# A helical minibinder and its interface with MGME1

The starting design is a helical minibinder of 104 residues that rests its first two helices against human MGME1 (UniProt Q9BQP7). All structures and binding effects described here are computed predictions, and none has been measured.

Target sequence: VPQNWFPIFNPERSDKPNASDPSVPLKIPLQRNVIPSVTRVLQQTMTKQQVFLLERWKQRMILELGEDGFKEYTSNVFLQGKRFHEALESILSPQETLKERDENLLKSGYIESVQHILKDVSGVRALESAVQHETLNYIGLLDCVAEYQGKLCVIDWKTSEKPKPFIQSTFDNPLQVVAYMGAMNHDTNYSFQVQCGLIVVAYKDGSPAHPHFMDAELCSQYWTKWLLRLEEYTEKKKNQ

Starting binder sequence: SPELAEELVQSIEWLAKEVEELLRMGDLWYAVWMARMAVDFAEDLGDPELVRRAAELIVRVARIAGRPELVEEAIRVFEELARRNPDPEIREIAEEAIRRLREL

Here is the predicted structure of the unmutated complex.
């Protein structure tokens, strides 16, 4: 139970944005500052078990690929994830500002994997946009805010090579989403709020992506866990 | 090594505790995914008893969830395990888990 509870939702904001459609999605620039990011908080508050499981996965990969092969593999995975997010931003942006000038960006199994999800996505409000929780003092960069099947969601896009369980972000994906949600709901750069989350796991081979919808009740429960991680981070920084 | 095996057992037990919390919260999809990790690490250790414990966890999650799509996901986990694992004891555990899941 966190000692300093703070609400995830802002009662002064509509849960239905009547600025339902700025003609261009918001893209608040990420500013350099000294407050921690969501991903840093989560990385620095991993349990011993999370750390052990990650190290075990790394050792298995190194045994399979060799150290140089593992470095190349992780570099390629990072590049593919980056290109996936760039492609999604391009697809979801208003088309009058974008051309099909980089067809290689749009060619990937991951993009094929999410096509059936994208058909249910509309009303894009924000893309690759910074959020800051001014009271709890943390910052993040959310992937997307849009409606999914009629529900306004913070949407997080993940890549997975399908035959392997993905370990690296599985434990904390929902915490990341609700941390962004809570920050956005209390960030003065935004005039609306979001109560639902969606995590979309895309597969390299183009297999249909897995959508994981989190309603407001589930998001509130994950929010409590996020507050505990943030509290743990803050306590660690006080002592060092 | 005995230290590695102990850490793997503790991690599988930690995953089981996380699965229980996810079930309490109603996040059934993440509960299945966490239970899947328990199976993967039990297989990595190569210990049939740990595989059996992880299999019991997935079957329990599917029973509590009571949703056909989650049962089918669980079945796919064990079909893959039985297909790829050369140890006949582990294959038998996977096949038994599939039978139990189909009875739900």
């Amino acid at each position: 139970v966190p000692q300093n509870w703070f609400p995830i939702f802002n009662p002064e904001r509509s849960d239905k944005p009547n600025a339902s459609d700025p003609s261009v999605p918001l893209k608040i620039p990420l500013q350099r500052n000294v407050i921690p990011s969501v991903t840093r908080v989560l990385q620095q508050t991993m349990t011993k078990q999370q750390v052990f499981l990650l190290e075990r996965w790394k050792q298995r990969m190194i045994l399979e690929l060799g150290e140089d092969g593992f470095k190349e593999y992780t570099s390629n995975v990072f590049l593919q994830g980056k290109r996936f997010h760039e492609a999604l931003e391009s697809i979801l942006s208003p088309q009058e500002t974008l051309k099909e000038r980089d067809e290689n960006l749009l060619k990937s199994g991951y993009i094929e994997s999410v096509q059936h999800i994208l058909k249910d996505v509309s009303g894009v409000r924000a893309l690759e946009s910074a959020v800051q929780h001014e009271t709890l003092n943390y910052i993040g960069l959310l992937d997307c805010v849009a409606e999914y099947q009629g529900k306004l969601c913070v949407i997080d896009w993940k890549t997975s090579e399908k035959p392997k369980p993905f370990i690296q972000s599985t434990f904390d994906n929902p915490l990341q989403v609700v941390a962004y949600m809570g920050a956005m709901n209390h960030d003065t750069n935004y005039s609306f709020q979001v109560q639902c989350g969606l995590i979309v796991v895309a597969y390299k081979d183009g297999s249909p992506a897995h959508p994981h919808f989190m309603d407001a009740e589930l998001c509130s429960q994950y929010w409590t866990k996020w507050l505990l991680r943030l509290e743990e981070y803050t306590e660690k920084k006080k002592n060092q | 090594s005995p230290e590695l095996a102990e850490e793997l057992v503790q991690s599988i037990e930690w995953l089981a505790k996380e699965v229980e919390e996810l079930l309490r919260m109603g996040d059934l999809w993440y509960a299945v995914w966490m239970a899947r990790m328990a199976v993967d690490f039990a297989e990595d250790l190569g210990d049939p008893e740990l595989v059996r414990r992880a299999a019991e966890l997935i079957v329990r999650v599917a029973r509590i969830a009571g949703r056909p799509e989650l049962v089918e996901e669980a079945i796919r986990v064990f079909e893959e395990l039985a297909r790829r694992n050369p140890d006949p004891e582990i294959r038998e555990i996977a096949e038994e888990a599939i039978r139990r899941l189909r009875e739900l």

Binder helix 1 lies across the target's Phe52 and Leu53 and reaches Tyr222 and Lys225 at its far end. In the following loop, the binder's Asp27 hydrogen bonds to the target's His212 and Tyr222. Helix 2 covers the target's Phe171 and ends near its Arg56 and Arg60. Each trial alters the template, meaning the best design so far, and is compared with it.

## The arginine patch

What happens when Asp44Gln removes a negative charge from binder helix 2?

The variant underperforms the template in silico, so Asp44 stays. Aspartate forms salt bridges with the target's Arg56 and Arg60. Glutamine still reaches both, but through neutral hydrogen bonds, which suggests that this patch favors an opposing charge over polarity alone.

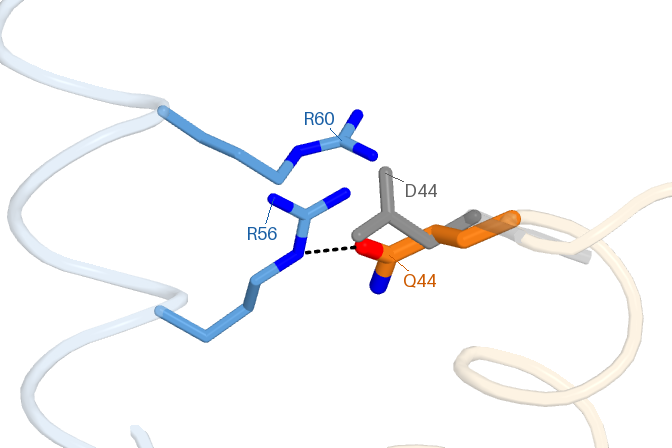
Asp44Gln beside the target's Arg56 and Arg60, with the old side chain gray, the new one orange and target residues blue. Each close-up shows one of several predicted models, with close polar atoms joined by dashes; the text goes by what most predictions agree on, which may be fewer bonds.

## Behind the binding face

How does the design fare with Val32Ala, also in helix 2?

It outperforms the template in silico and takes its place. Neither side chain keeps contact with the target, but the binder's Asp40 gains a salt bridge to the target's Arg60. Alanine is smaller and suits a helix better than valine, so it may help helix 2 settle against the target.

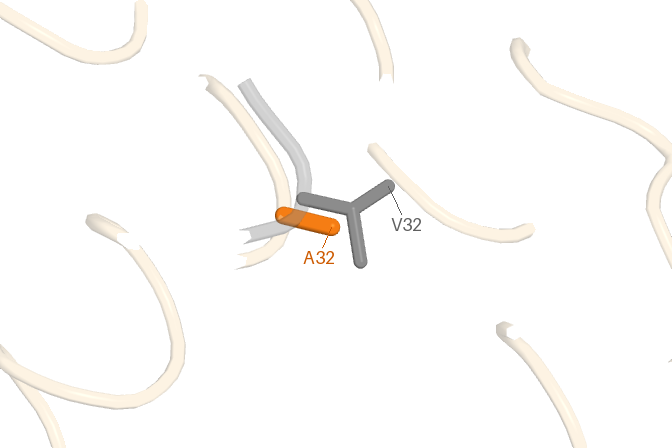
Val32Ala, with no target residue near enough to draw.

What comes of pairing Phe78Leu in helix 4 with Ile93Leu in helix 5?

The pair roughly matches the template in silico and is not kept. Both positions stay hydrophobic and off the interface. The binder's Tyr30 trades a hydrogen bond to the target's Asn173 for one to the backbone of Phe171, among other shifts that may balance out.

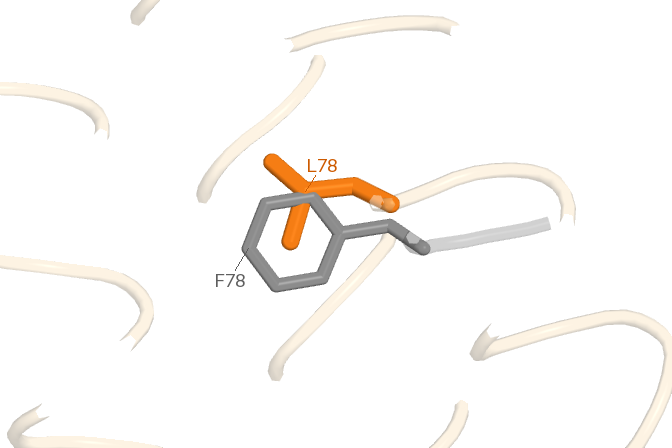
Phe78Leu, with no target residue within drawing range.

Does Val59Ala in helix 3 change the prediction?

It performs about as well as the template in silico, and Val59 remains. Neither residue engages the target, and no contacts change elsewhere. The effect of trimming valine to alanine evidently depends on where it sits.

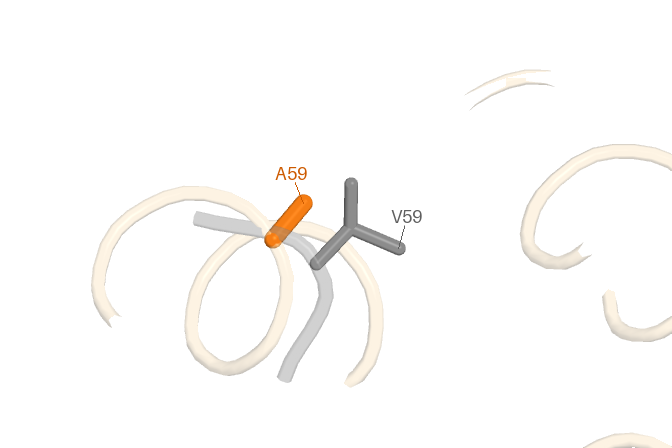
Val59Ala, with no target residue close enough to show.

What follows when Ala32Val in helix 2 accompanies Ala74Val in helix 4?

This trial underperforms in silico, and the template keeps both alanines. Neither position holds a target contact before or after, but the binder's Tyr30 loses its hydrogen bond to the target's Asn173. Restoring Val32 undoes an earlier gain and plausibly contributes, while the effect of Ala74Val alone is unknown.

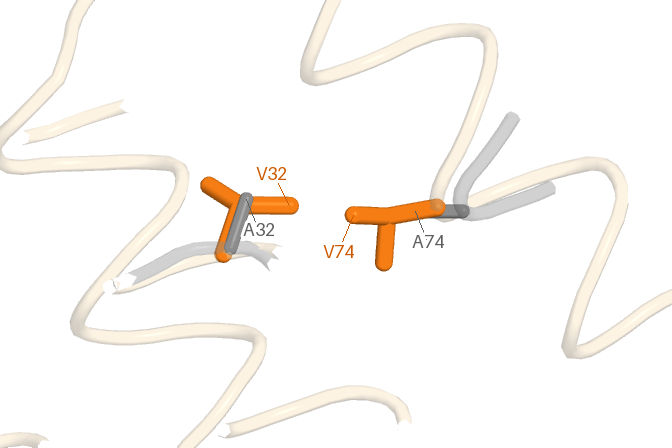
Ala32Val and Ala74Val, with no target residue near enough to appear.

How do Ala16Leu, Leu45Thr, Val51Ile and Glu69Asp, in helices 1 through 4 respectively, fare together?

They slightly outperform the template in silico, and all four are carried forward. None of these positions has a lasting target contact in either version. The binder's Leu8 and Phe41 gain packing against the target's Arg56 and Arg60 respectively, while binder Leu4 leaves target Phe52. A small adjustment in helix packing may be responsible, but no single substitution can be credited.

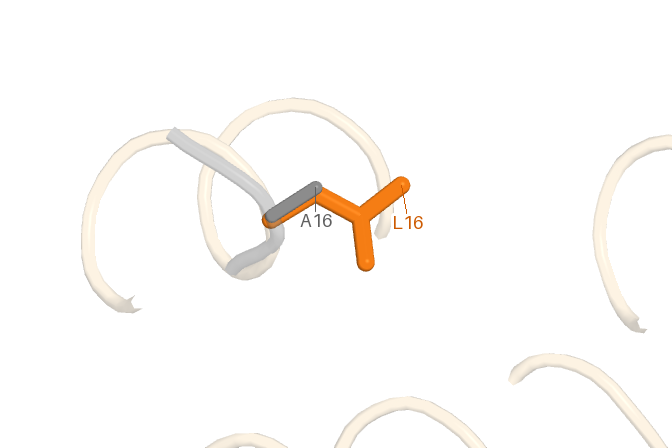
Ala16Leu, with no target residue within drawing range.

## Along helix 1

What does reversing a charge with Glu6Lys do?

The result is about level with the template in silico, so Glu6 stays. Neither side chain holds on to the target. Elsewhere, binder Leu4 regains target Phe52, while binder Trp29 loses target His210 and binder Asp44 loses its salt bridge to Arg60. These contacts do not readily explain the even outcome.

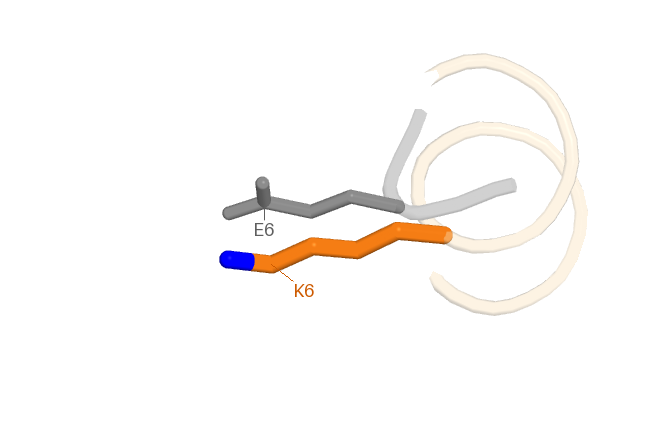
Glu6Lys, with no target residue close enough to draw.

How does the interface respond to Ser11Tyr?

The variant underperforms in silico by a large margin and is dropped. Serine fits against the target's Gln49 and Leu53, whereas tyrosine meets Gln49 and Phe52. Despite some new contacts elsewhere, its binder neighbors Glu7, Trp14 and Leu15 lose the target's Phe52, Gln50 and Phe171 respectively. The ring is probably too bulky for a place where the helix approaches the target so closely.

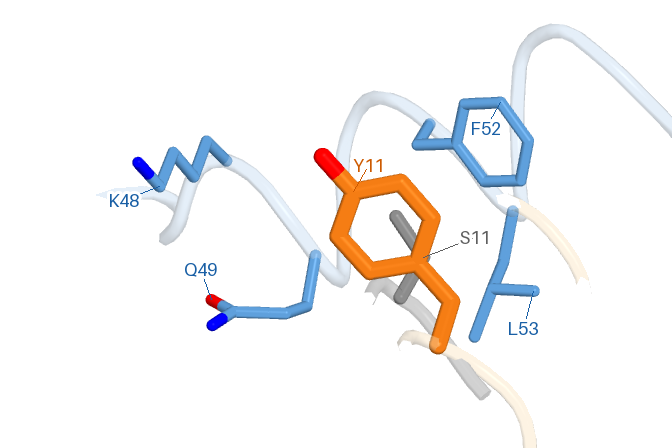
Ser11Tyr among the target's Lys48, Gln49, Phe52 and Leu53.

## The hydrophobic center and its supporting helices

What is the effect of Met37Leu in helix 2 with Ala54Val and Ile58Leu in helix 3?

In silico the combination is comparable to the template, which stays unchanged. Like methionine, Leu37 lies against the target's Ile167 and Phe171, so either hydrophobic side chain seems acceptable here. Positions 54 and 58 remain off the interface. Binder Tyr30 and Met34 gain packing against target Thr170, perhaps offsetting contacts lost by binder Leu8 and Leu15.

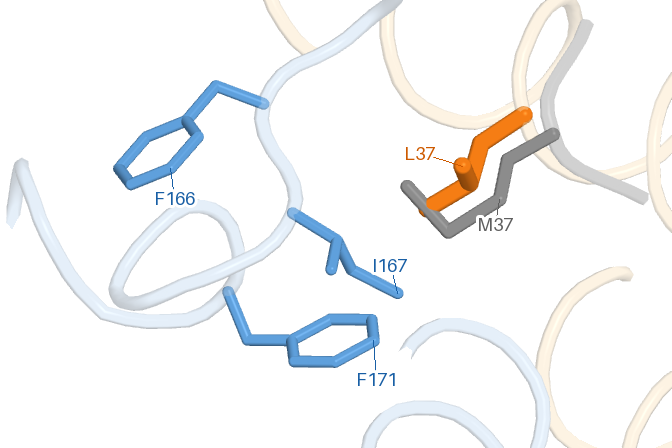
Met37Leu beside the target's Phe166, Ile167 and Phe171.

What if Ile58Leu comes with Ile12Val in helix 1?

This pair outperforms the template slightly in silico, giving a new template. Neither position contacts the target steadily, before or after. The target's His210 switches hydrogen bond partners, from the binder's Trp29 to its Asp69. Subtle repacking within the binder could explain the gain, although neither substitution is tested alone.

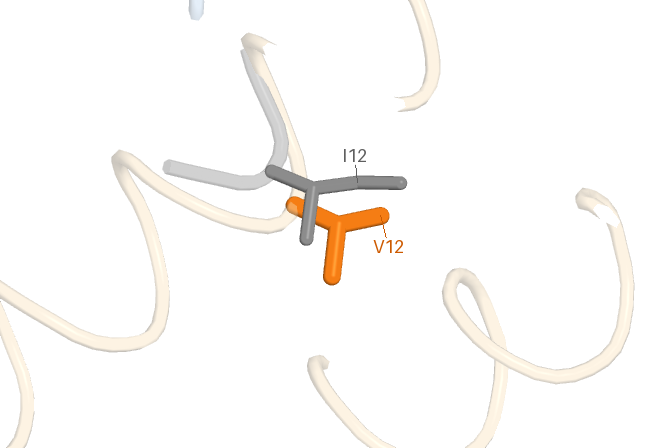
Ile12Val, with no target residue near enough to show.

## The loop and the rim of the interface

How does Asp27Trp in the loop fare alongside Trp33Phe and Arg36Thr in helix 2?

The design underperforms in silico, and the template stands. Asp27 hydrogen bonds to the target's His212 and Tyr222. Tryptophan gives up those bonds, spreads over Pro174, Ile199, His212, Met214 and Leu218, and bonds to the backbone of Phe213. Binder Phe33 meets the target's Pro165, Ile167 and Thr170, where the template's Trp33 has no steady partner, and position 36 stays unengaged.

The binder also shifts its pose, and its Ser11, Trp14 and Glu21 each lose some packing. The added hydrophobic contact may not repay the lost polar bonds and altered seating, but the three substitutions cannot be judged separately.

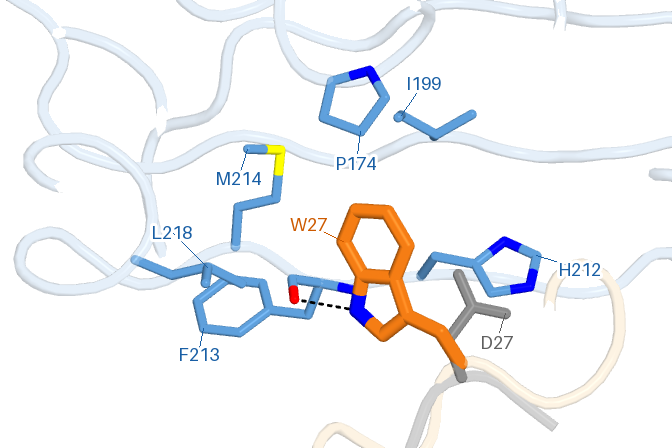
Asp27Trp, with the old binder laid onto the new pose, near the target's Pro174, Ile199, His212, Phe213, Met214 and Leu218.

What results from Glu6Lys, Ala54Val and Ala97Leu, in helices 1, 3 and 5?

They roughly tie with the template in silico and are set aside. Neither the old nor the new side chains engage the target. Binder Trp29 recovers target His210 while binder Trp14 and Met34 lose target Phe171, possibly an even trade.

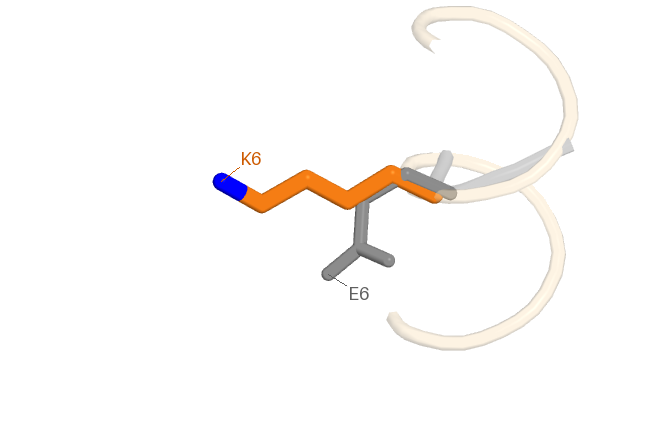
The Glu6Lys substitution, with no target residue within drawing range.

What happens when Arg36Met in helix 2 and Asp69Leu in helix 4 replace charges with hydrophobic groups?

Performance in silico is essentially unchanged, and neither is adopted. Met36 reaches the target's Pro165, whereas arginine has no lasting contact. Leu69 cannot make aspartate's hydrogen bond to the target's His210, which now lies against binder Trp29. That bond therefore appears dispensable, at least in this combination.

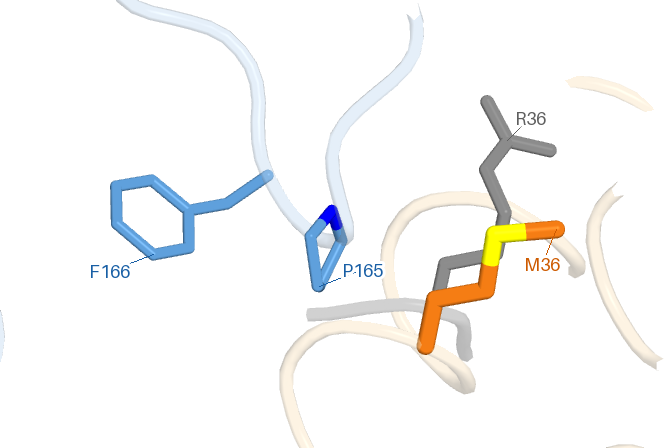
Arg36Met near the target's Pro165 and Phe166.

How do Glu6Lys and Ala54Val fare when joined by Ala62Leu in helix 3?

The variant is on a par with the template in silico and does not replace it. All three positions stay off the interface. The binder's Trp33 and Arg36 gain hydrogen bonds to the target backbone at Pro165 and Pro163 respectively, which may compensate for binder Asp44 losing its salt bridge to Arg60.

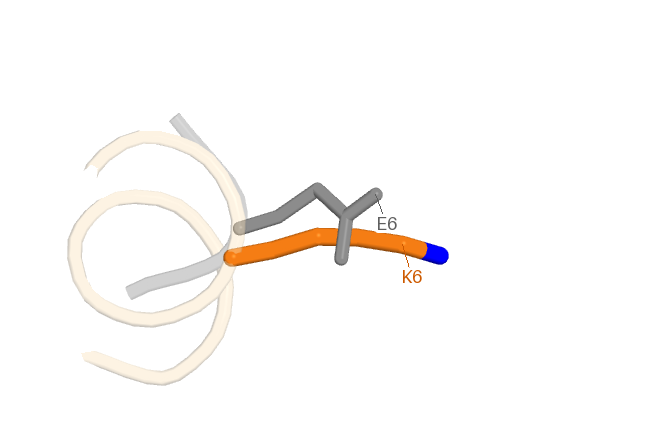
Glu6Lys in close-up, with no target residue near enough to appear.

## The whole interface

The best design overall is the template that emerges from the Ile12Val and Ile58Leu trial: SPELAEELVQSVEWLLKEVEELLRMGDLWYAAWMARMAVDFAEDTGDPELIRRAAELLVRVARIAGRPDLVEEAIRVFEELARRNPDPEIREIAEEAIRRLREL

It carries Ile12Val, Ala16Leu, Val32Ala, Leu45Thr, Val51Ile, Ile58Leu and Glu69Asp. It far outperforms the starting design in silico, and its interface is predicted with confidence. None of these residues has a steady target contact when introduced, so the gains probably come from how the binder presents its binding face.

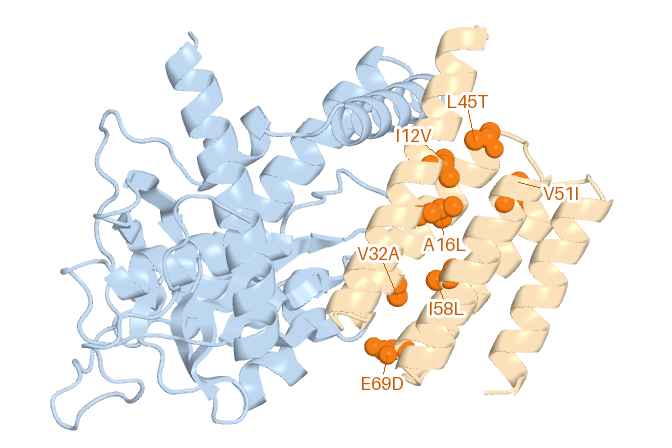
The final complex, with the target pale blue, the binder pale orange and side chains that differ from the start as orange spheres.

The predictions favor a hydrophobic center, with the binder's Leu8, Trp14, Leu15, Met34, Met37 and Phe41 covering the target's Phe52, Leu53, Phe166 and Phe171. Leucine also appears acceptable at position 37. Alongside, binder Leu22 and Met25 rest against target Tyr222, and the aromatic binder residues Trp29 and Tyr30 meet target Val201 and Pro174 respectively.

Around that center, the favored designs place acidic side chains. Binder Asp40 pairs with target Arg60, Asp44 with Arg56 and Arg60, and Glu21 with Lys225, while Asp27 hydrogen bonds to the target's His212 and Tyr222.

The predictions also favor small binder residues, serine at position 11 and alanine at position 32. They argue against a bulky ring at position 11, against neutralizing Asp44, and against remodeling the Asp27 loop and helix 2 for more hydrophobic contact at the cost of the established pose.